Client: The target is ketohydroxyglutarate aldolase from Methylobacterium, possibly one domain of it.
Target sequence: MSEVQVSVSIPDSDRFESTVQAASAIGLKVQDKLDILGVATGSISRSALGKLRDVPGVDSVEVQREVGIPARVR
Starting design, an antibody Fv with heavy and light variable domains: VH: EVQLQQSGTVLARPGASVKMSCEASGYTFTSHFMHWLKKRPGQGLEWIGTIFPGDGGTSYNQRFKGKAKLTAVTSTSTAYMELSSLTNEDSAVYYCTRAASGPGIAGSFDYWGQGTTLTVSS VL: DIQMTQTTSSLSASLGDRVTISCRASQDIDESLTWYQQKPDGTVKLLIYYASSLYSGVPSRFSGSGSGTDYSLTISNLEQEDVANYFCQQYFKSPDTFGGGTKLEIK

The predicted pose of the binder on its target:
């Protein structure tokens, strides 16, 4: 199954760290935590995007352009 | 070994409230979502809602908003569900279950409690 | 909400048989489907996730298939321990929804 790069918007600064932890429980592999901007970046399985968007504290999830080897697109 | 131990059978009257528990062991309680499900005879399971014990964040099925309230106590690794304004329709078996983590499996439930039976009768 | 339908509520088969249990979604769920086994004692086990991926520790005689709206669980070489209720779950879109189950008996 394919992984995608995402930017996760978490606007409440008081809950930033705990919301990142909840996103990690859904399978987000965190790469950067940009807490001043309210954004966490990382990779996640495409099948988990819907669950990630539903995490309490997550405002939005933007899929960044896929790079690498898309042998099969799903 | 992961275990979810639910509280015992509840007999209640219409209009009352009940609070049932789900005690977790064998994993880091604050690192997994905990979900609650309802099972009535002859019907499929219904998803009630979920809580992330790490921060207490909750999400509910719209059909259960105002009926169910989910909380968690991290010091005892215990999740709770309170059902209010009980009616005959609330008679069911209720399960707590842990969300799985990992590629492709997120959204699935890998460990389940044994269930709590609630009977509401006059 | 996405409705999950298992039209066969009970199924009777013999030891060694191959059986197939079906689950249909009211819309495309992109293979975000899990199969569970609930034994007569009430215990529930995850069998298959993401439509066809075998969960750790589950015997290889269990397999899942399907795409779009139509999904199946196949149990090969039935054993007595396979007497259980089998139900599906979609996790594509909130709220999660479940099939009504298919009870398997050995005759």
């Amino acid at each position: 199954m394919s992984e995608v790069q995402v930017s996760v918007s978490i606007p409440d600064s008081d809950r930033f760290e705990s919301t990142v932890q909840a996103a990690s429980a859904i399978g987000l592999k965190v790469q950067d935590k940009l807490d001043i901007l309210g954004v966490a970046t990382g990779s996640i399985s495409r099948s988990a995007l819907g669950k990630l968007r539903d995490v309490p504290g997550v405002d939005s999830v933007e899929v960044q352009r896929e790079v690498g080897i898309p042998a099969r697109v799903r | 070994e992961v275990q979810l131990q639910q509280s015992g059978t509840v007999l209640a009257r219409p209009g009352a409230s009940v609070k049932m528990s789900c005690e977790a062991s064998g994993y880091t309680f604050t690192s997994h979502f905990m979900h609650w499900l309802k099972k009535r005879p002859g019907q499929g399971l219904e998803w009630i809602g979920t809580i992330f014990p790490g921060d207490g964040g909750t999400s509910y099925n719209q059909r259960f908003k105002g009926k169910a309230k989910l909380t968690a106590v991290t010091s005892t690794s215990t999740a709770y569900m309170e059902l209010s304004s009980l009616t005959n329709e609330d008679s069911a078996v209720y399960y707590c279950t842990r969300a799985a983590s990992g590629p492709g499996i997120a959204g699935s439930f890998d460990y389940w409690g044994q269930g709590t039976t609630l009977t509401v009768s006059s | 909400d996405i409705q999950m339908t298992q039209t066969t509520s009970s199924l009777s088969a013999s030891l060694g048989d191959r059986v197939t249990i079906s689950c249909r979604a009211s819309q495309d769920i992109d293979e975000s489907l899990t199969w569970y086994q609930q034994k007569p004692d009430g215990t529930v086990k995850l069998l298959i996730y993401y439509a066809s991926s075998l969960y750790s520790g589950v015997p290889s005689r269990f397999s899942g298939s399907g795409s779009g709206t139509d999904y199946s669980l196949t149990i090969s070489n039935l054993e007595q321990e396979d007497v259980a209720n089998y139900f599906c779950q979609q996790y594509f879109k909130s709220p999660d929804t479940f099939g009504g189950g298919t009870k398997l008996e050995i005759k």
Structures and binding effects alike are computed here; none of them has been measured in a laboratory.

Client: Trial 1 makes two mutations together, Ser31 to Arg in heavy CDR-H1 and Ser101 to Pro in heavy CDR-H3. Numbers count straight along each chain. In the starting design, our first template, heavy Ser31 lightly contacts the target's Ala25, and heavy Ser101 hydrogen-bonds to the backbone of that same Ala25. True or false: relative to the template, the pair would favor binding to the target.

Consultant: True, as a prediction; the pair ranks better and becomes the new template. Heavy Arg31 now grazes the target's Gln21 as well as Ala25, while heavy Pro101 has no lasting contact. A hydrogen bond is lost and little is gained, so the contacts don't explain the improvement, and this trial can't say which mutation is responsible.

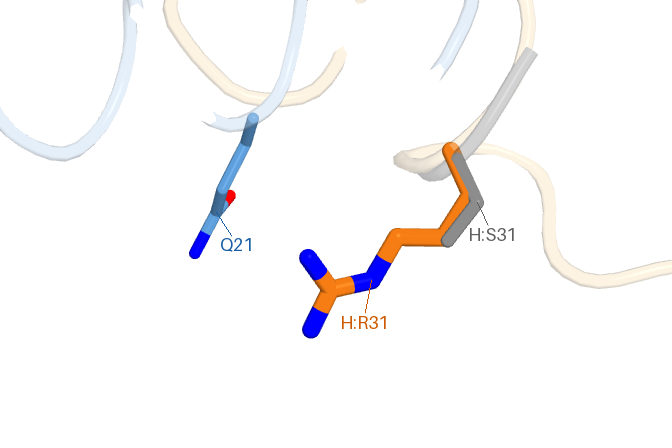
Close-up of heavy Ser31 to Arg, with the old side chain in gray, the new one in orange and the target's Gln21 in blue. Dashes in these pictures mark polar contacts in a single prediction; the text goes by what most predictions agree on, which may be fewer bonds.

Client: Trial 2 turns to the light chain: Ser32 to Asp in CDR-L1. Light Ser32 has only a slight contact with the target's Ser47. Is the predicted effect on affinity positive, negative, or null?

Consultant: Negative, and by a large margin. The template stays as it is. With light Asp32, the modelling no longer settles on a trustworthy complex, so there are no new contacts to read. One possible reason is that a charged side chain is poorly accommodated here.

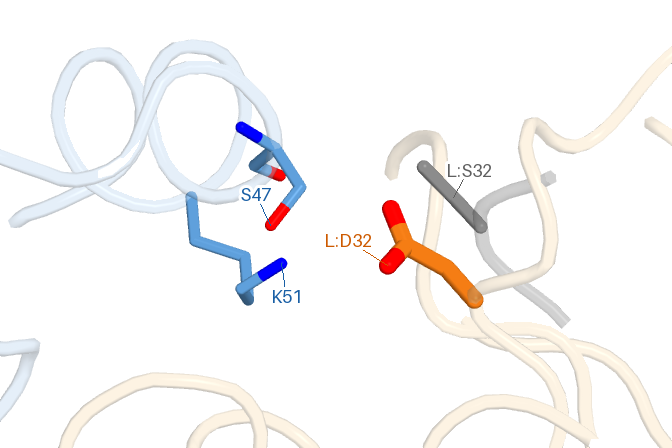
Close-up of light Ser32 to Asp, with the target's Ser47 and Lys51.

Client: Trial 3 is heavy Phe52 to Tyr, in CDR-H2. Heavy Phe52 lies against the target's Gln21 and Ala22. Should this mutation be avoided?

Consultant: Not necessarily; it's predicted to be neutral, and the template is kept. Heavy Tyr52 rests on the same two residues. The likely reason is that the aromatic ring is preserved, while the added hydroxyl finds no new partner.

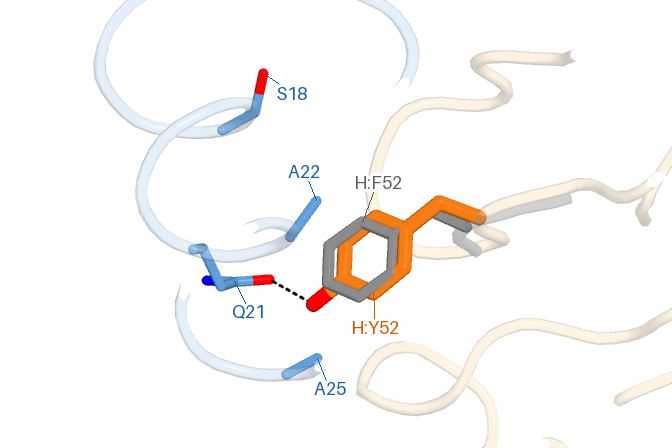
Close-up of heavy Phe52 to Tyr, with the target's Ser18, Gln21, Ala22 and Ala25.

Client: Trial 4 is heavy Gly107 to Arg, in CDR-H3. Heavy Gly107 just reaches the target's Lys51. True or false: relative to the template, this mutation would favor binding.

Consultant: False; it is predicted to disfavor binding strongly, and the template is unchanged. The model with heavy Arg107 gives no dependable placement on the target. A plausible reason is that a long, positively charged side chain replaces the smallest residue right beside a lysine, which is also positive.

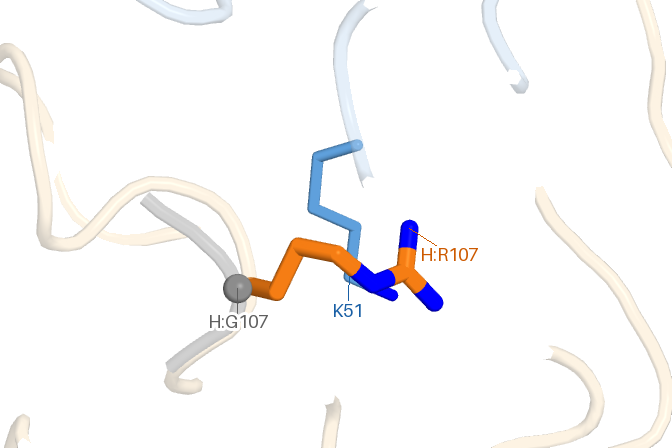
Close-up of heavy Gly107 to Arg, laid onto the earlier design's pose, with the target's Lys51.

Client: Trial 5 returns to heavy position 31, with Arg31 to Lys. Heavy Arg31 makes faint contacts with the target's Gln21 and Ala25. Is the predicted effect on affinity positive, negative, or null?

Consultant: Null, so Arg31 stays in the template. Heavy Lys31 keeps the faint contact with Ala25 and drops the one with Gln21. The original contacts are so slight that losing one probably costs little.

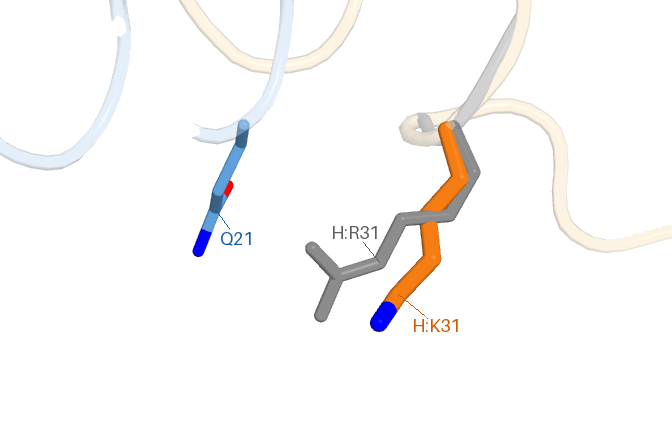
Close-up of heavy Arg31 to Lys, with the target's Gln21.

Client: Trial 6 is heavy Phe52 to Gly. The template still has heavy Phe52 against the target's Gln21 and Ala22. Should this one be avoided?

Consultant: Yes, predicted binding drops sharply, and the template stands. No reliable complex is modelled with heavy Gly52. Glycine has no side chain, so the likely cause is loss of the aromatic surface that Phe and Tyr both provide.

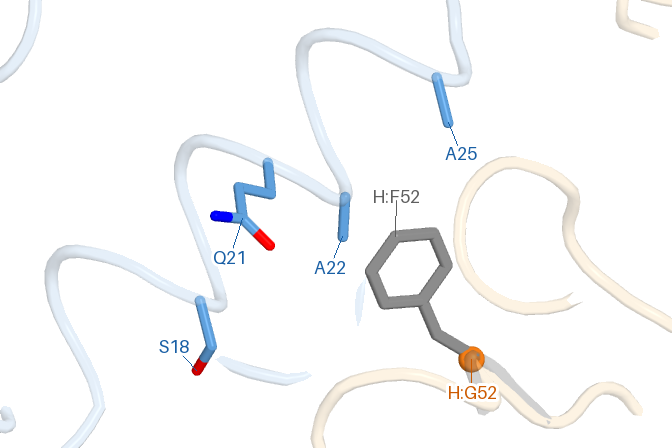
Close-up of heavy Phe52 to Gly, laid onto the earlier design's pose, with the target's Ser18, Gln21, Ala22 and Ala25.

Client: Trial 7 is light Tyr91 to Val, in CDR-L3. Light Tyr91 lightly contacts the target's Ser47 and Lys51. True or false: relative to the template, this mutation would favor binding.

Consultant: False; the prediction is a large loss, and the template is retained. Light Val91 leaves the modelled complex too uncertain to interpret. Such slight contacts wouldn't suggest so big an effect, though valine does give up tyrosine's large aromatic ring, which may matter here.

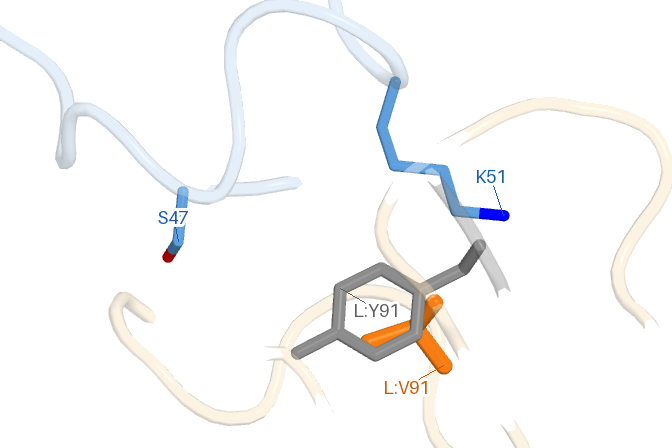
Close-up of light Tyr91 to Val, with the target's Ser47 and Lys51.

Client: Trial 8 is heavy Phe52 to Trp. Again, the residue being replaced covers the target's Gln21 and Ala22. Is the predicted effect on affinity positive, negative, or null?

Consultant: Positive; it ranks better, and heavy Trp52 goes into the new template. It spreads over Gln21, Ala22 and Ala25, and hydrogen-bonds to Ser18, including that residue's backbone. Elsewhere, light Tyr50 gives up its packing against the target's Ser47. The likely advantage is that tryptophan combines a larger aromatic surface with the ability to hydrogen-bond.

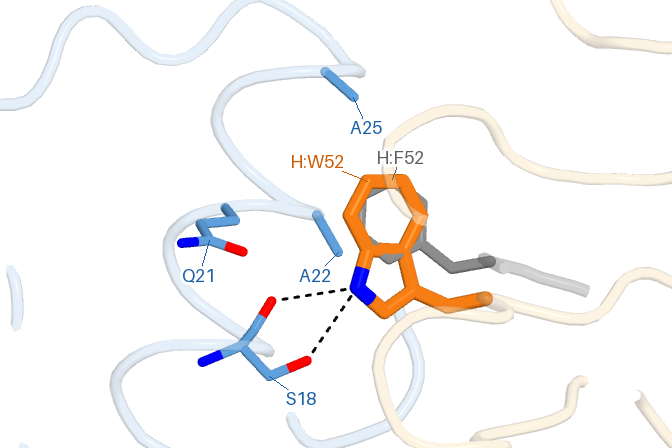
Close-up of heavy Phe52 to Trp, with the target's Ser18, Gln21, Ala22 and Ala25.

Client: Trial 9 goes back to light Ser32, this time to Ala. In the template, light Ser32 still has just a slight contact with the target's Ser47. Should this mutation be avoided?

Consultant: Not necessarily; it's predicted to be neutral, so the template keeps Ser32. Light Ala32 makes the same slight contact. The serine hydroxyl probably contributes little, and alanine is similarly small and uncharged.

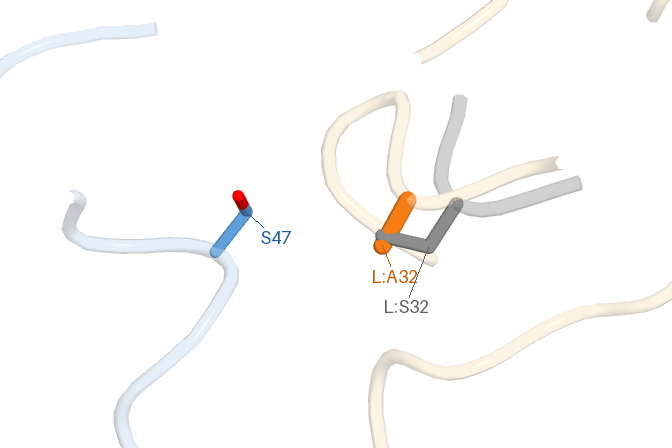
Close-up of light Ser32 to Ala, with the target's Ser47.

Client: Trial 10 tries a third replacement there, light Ser32 to Lys, at the same slight contact with Ser47. True or false: relative to the template, it would favor binding.

Consultant: False; it is predicted to disfavor binding by a wide margin. The template doesn't change. Light Lys32 yields no complex that can be trusted. Asp and Lys carry opposite charges and both fare badly, whereas uncharged Ala is tolerated, so charge of either sign seems unwelcome.

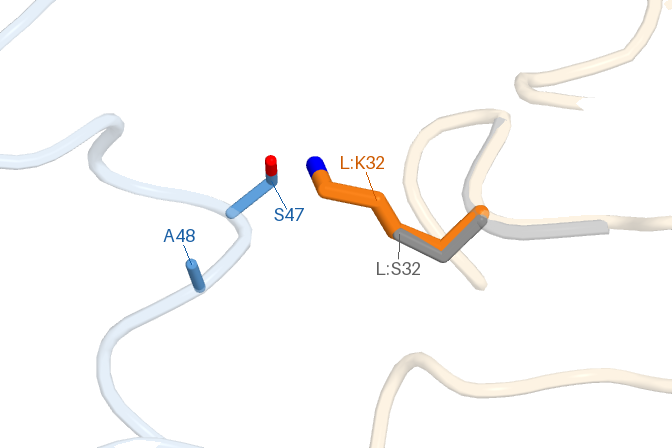
Close-up of light Ser32 to Lys, laid onto the earlier design's pose, with the target's Ser47 and Ala48.

Client: Trial 11 is light Tyr91 to Arg. In the present template, light Tyr91 lightly contacts the target's Lys51. Is the predicted effect on affinity positive, negative, or null?

Consultant: Negative, and strongly so; Tyr91 remains in the template. The modelled position of the binder becomes unreliable with light Arg91. Like valine, arginine lacks the aromatic ring, and it may also suffer from bringing positive charge toward Lys51.

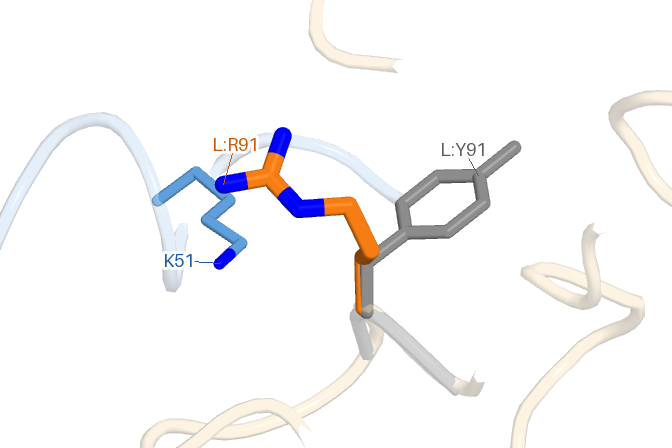
Close-up of light Tyr91 to Arg, with the variant laid onto the earlier design's pose, and the target's Lys51.

Client: Trial 12 is light Asp96 to His, also in CDR-L3. Light Asp96 forms a salt bridge with the target's Lys51. Should this mutation be avoided?

Consultant: Yes, predicted binding falls steeply, and the template is kept. Light His96 has no lasting contact with the target, and the binder shifts in the model. The probable reason is the loss of the negative charge that pairs with Lys51.

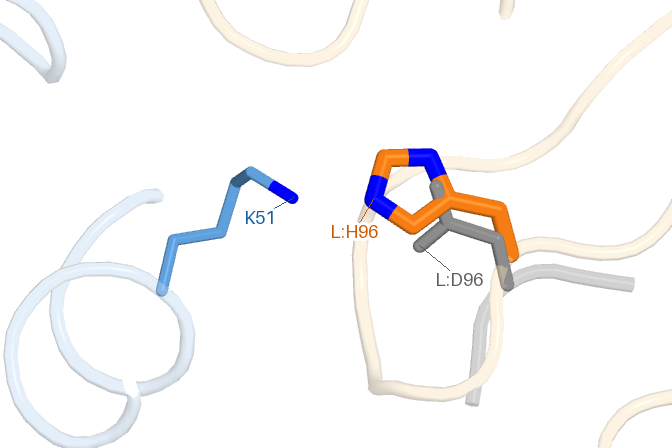
Close-up of light Asp96 to His, with the target's Lys51.

Client: Trial 13 is light Asp96 to Ile, which puts a greasy side chain where that salt bridge to Lys51 sits. True or false: relative to the template, it would favor binding.

Consultant: False; a large loss is predicted, and Asp96 stays. With light Ile96, the model offers no complex worth interpreting. Isoleucine can't form a salt bridge either, which fits the result for histidine.

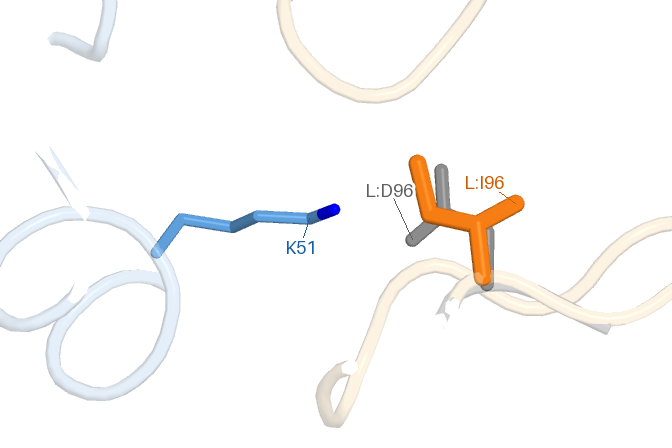
Close-up of light Asp96 to Ile, laid onto the earlier design's pose, with the target's Lys51.

Client: Trial 14 combines two light CDR-L3 mutations, Phe92 to Trp and Ser94 to Arg. Light Phe92 slightly contacts the target's Ser47, and light Ser94 slightly contacts Asp54. Is the predicted effect on affinity positive, negative, or null?

Consultant: Negative, though less severe than the large losses; the template is unchanged. Light Trp92 packs against Ser47, and light Tyr91 now rests on Lys51. Light Arg94, however, sits close to Lys51, and repulsion between the two positive charges may outweigh those gains. The mutations weren't separated, so neither can be blamed with certainty.

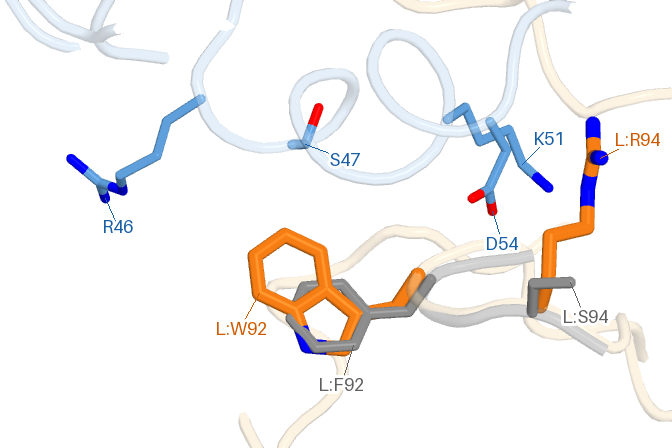
Close-up of light Phe92 to Trp and Ser94 to Arg, with the target's Arg46, Ser47, Lys51 and Asp54.

Client: Trial 15 is heavy Ala106 to Trp, in CDR-H3. Heavy Ala106 nestles against the target's Ile26. Should this mutation be avoided?

Consultant: No, it is predicted to boost binding, and heavy Trp106 joins the template. It covers Ile26, Ala48 and Lys51, and hydrogen-bonds to the backbone of Ile26. Light Tyr91 also gains a hydrogen bond to Lys51 through its own backbone. The likely reason is size: tryptophan buries far more surface than alanine's single methyl group can.

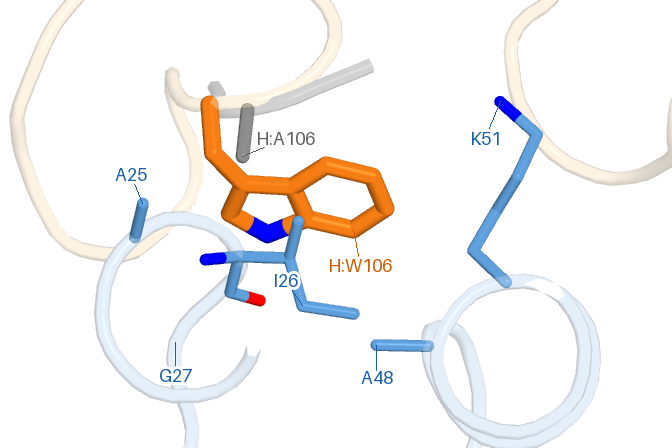
Close-up of heavy Ala106 to Trp, with the target's Ala25, Ile26, Gly27, Ala48 and Lys51.

Client: Trial 16 is heavy Arg31 to Ser, restoring the starting residue at that position. Heavy Arg31 lightly contacts the target's Gln21 and Ala25. True or false: relative to the template, it would favor binding.

Consultant: False; predicted binding would be unaffected, so the template keeps Arg31. Heavy Ser31 retains only the slight contact with Ala25. As with lysine, the contacts at stake are probably too weak to matter much.

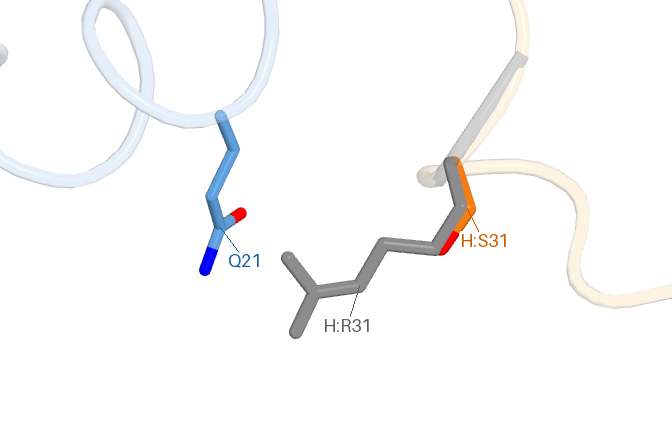
Close-up of heavy Arg31 to Ser, with the target's Gln21.

Client: Which design is best overall?

Consultant: The template from trial 15, carrying heavy Arg31, Trp52, Pro101 and Trp106, with the light chain unchanged. It is predicted to bind far better than the starting design, and its modelled interface is confident.
Final design: VH: EVQLQQSGTVLARPGASVKMSCEASGYTFTRHFMHWLKKRPGQGLEWIGTIWPGDGGTSYNQRFKGKAKLTAVTSTSTAYMELSSLTNEDSAVYYCTRAAPGPGIWGSFDYWGQGTTLTVSS VL: DIQMTQTTSSLSASLGDRVTISCRASQDIDESLTWYQQKPDGTVKLLIYYASSLYSGVPSRFSGSGSGTDYSLTISNLEQEDVANYFCQQYFKSPDTFGGGTKLEIK

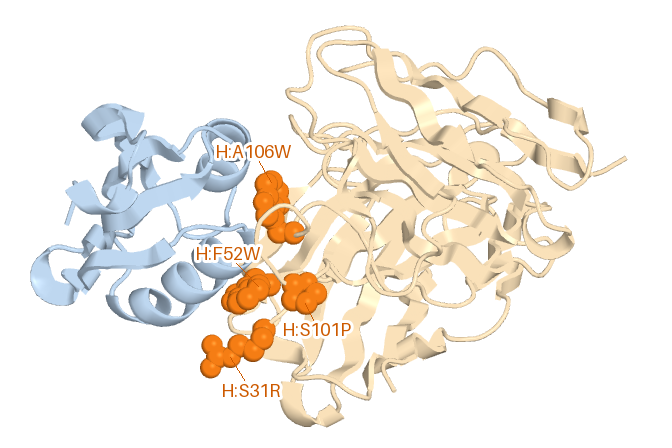
The whole final complex, with the target in pale blue, the binder in pale orange and the side chains that differ from the start as orange spheres.

Client: What does this target want from a binder?

Consultant: The predictions favor large aromatic side chains from the heavy chain over the target's Ala22, Ala25 and Ile26. At heavy 52, Trp does best, Phe and Tyr are equivalent, and Gly fails. At heavy 106, Trp improves on Ala. Heavy Phe33 covers the same greasy patch, and heavy Asp55 pairs with the target's Arg15 and hydrogen-bonds to Ser18; neither was varied, so keeping them is the cautious choice.

Around the target's Lys51, the light chain needs the negative charge of Asp96, since neither His nor Ile replaces it. Light Tyr91 is also best kept, as Val and Arg both fail. Added positive charge looks risky here: heavy Arg107 does badly, and light Arg94 may do harm, though it was tested only alongside Trp92. Light 32 should stay small and uncharged: Ser and Ala are equivalent, while Asp and Lys fail.

Heavy 31 is permissive, with Arg, Lys and Ser ranking about the same in later templates. That hints that Pro101 contributes to the gain in trial 1, but Pro101 was never tested alone, so the question stays open.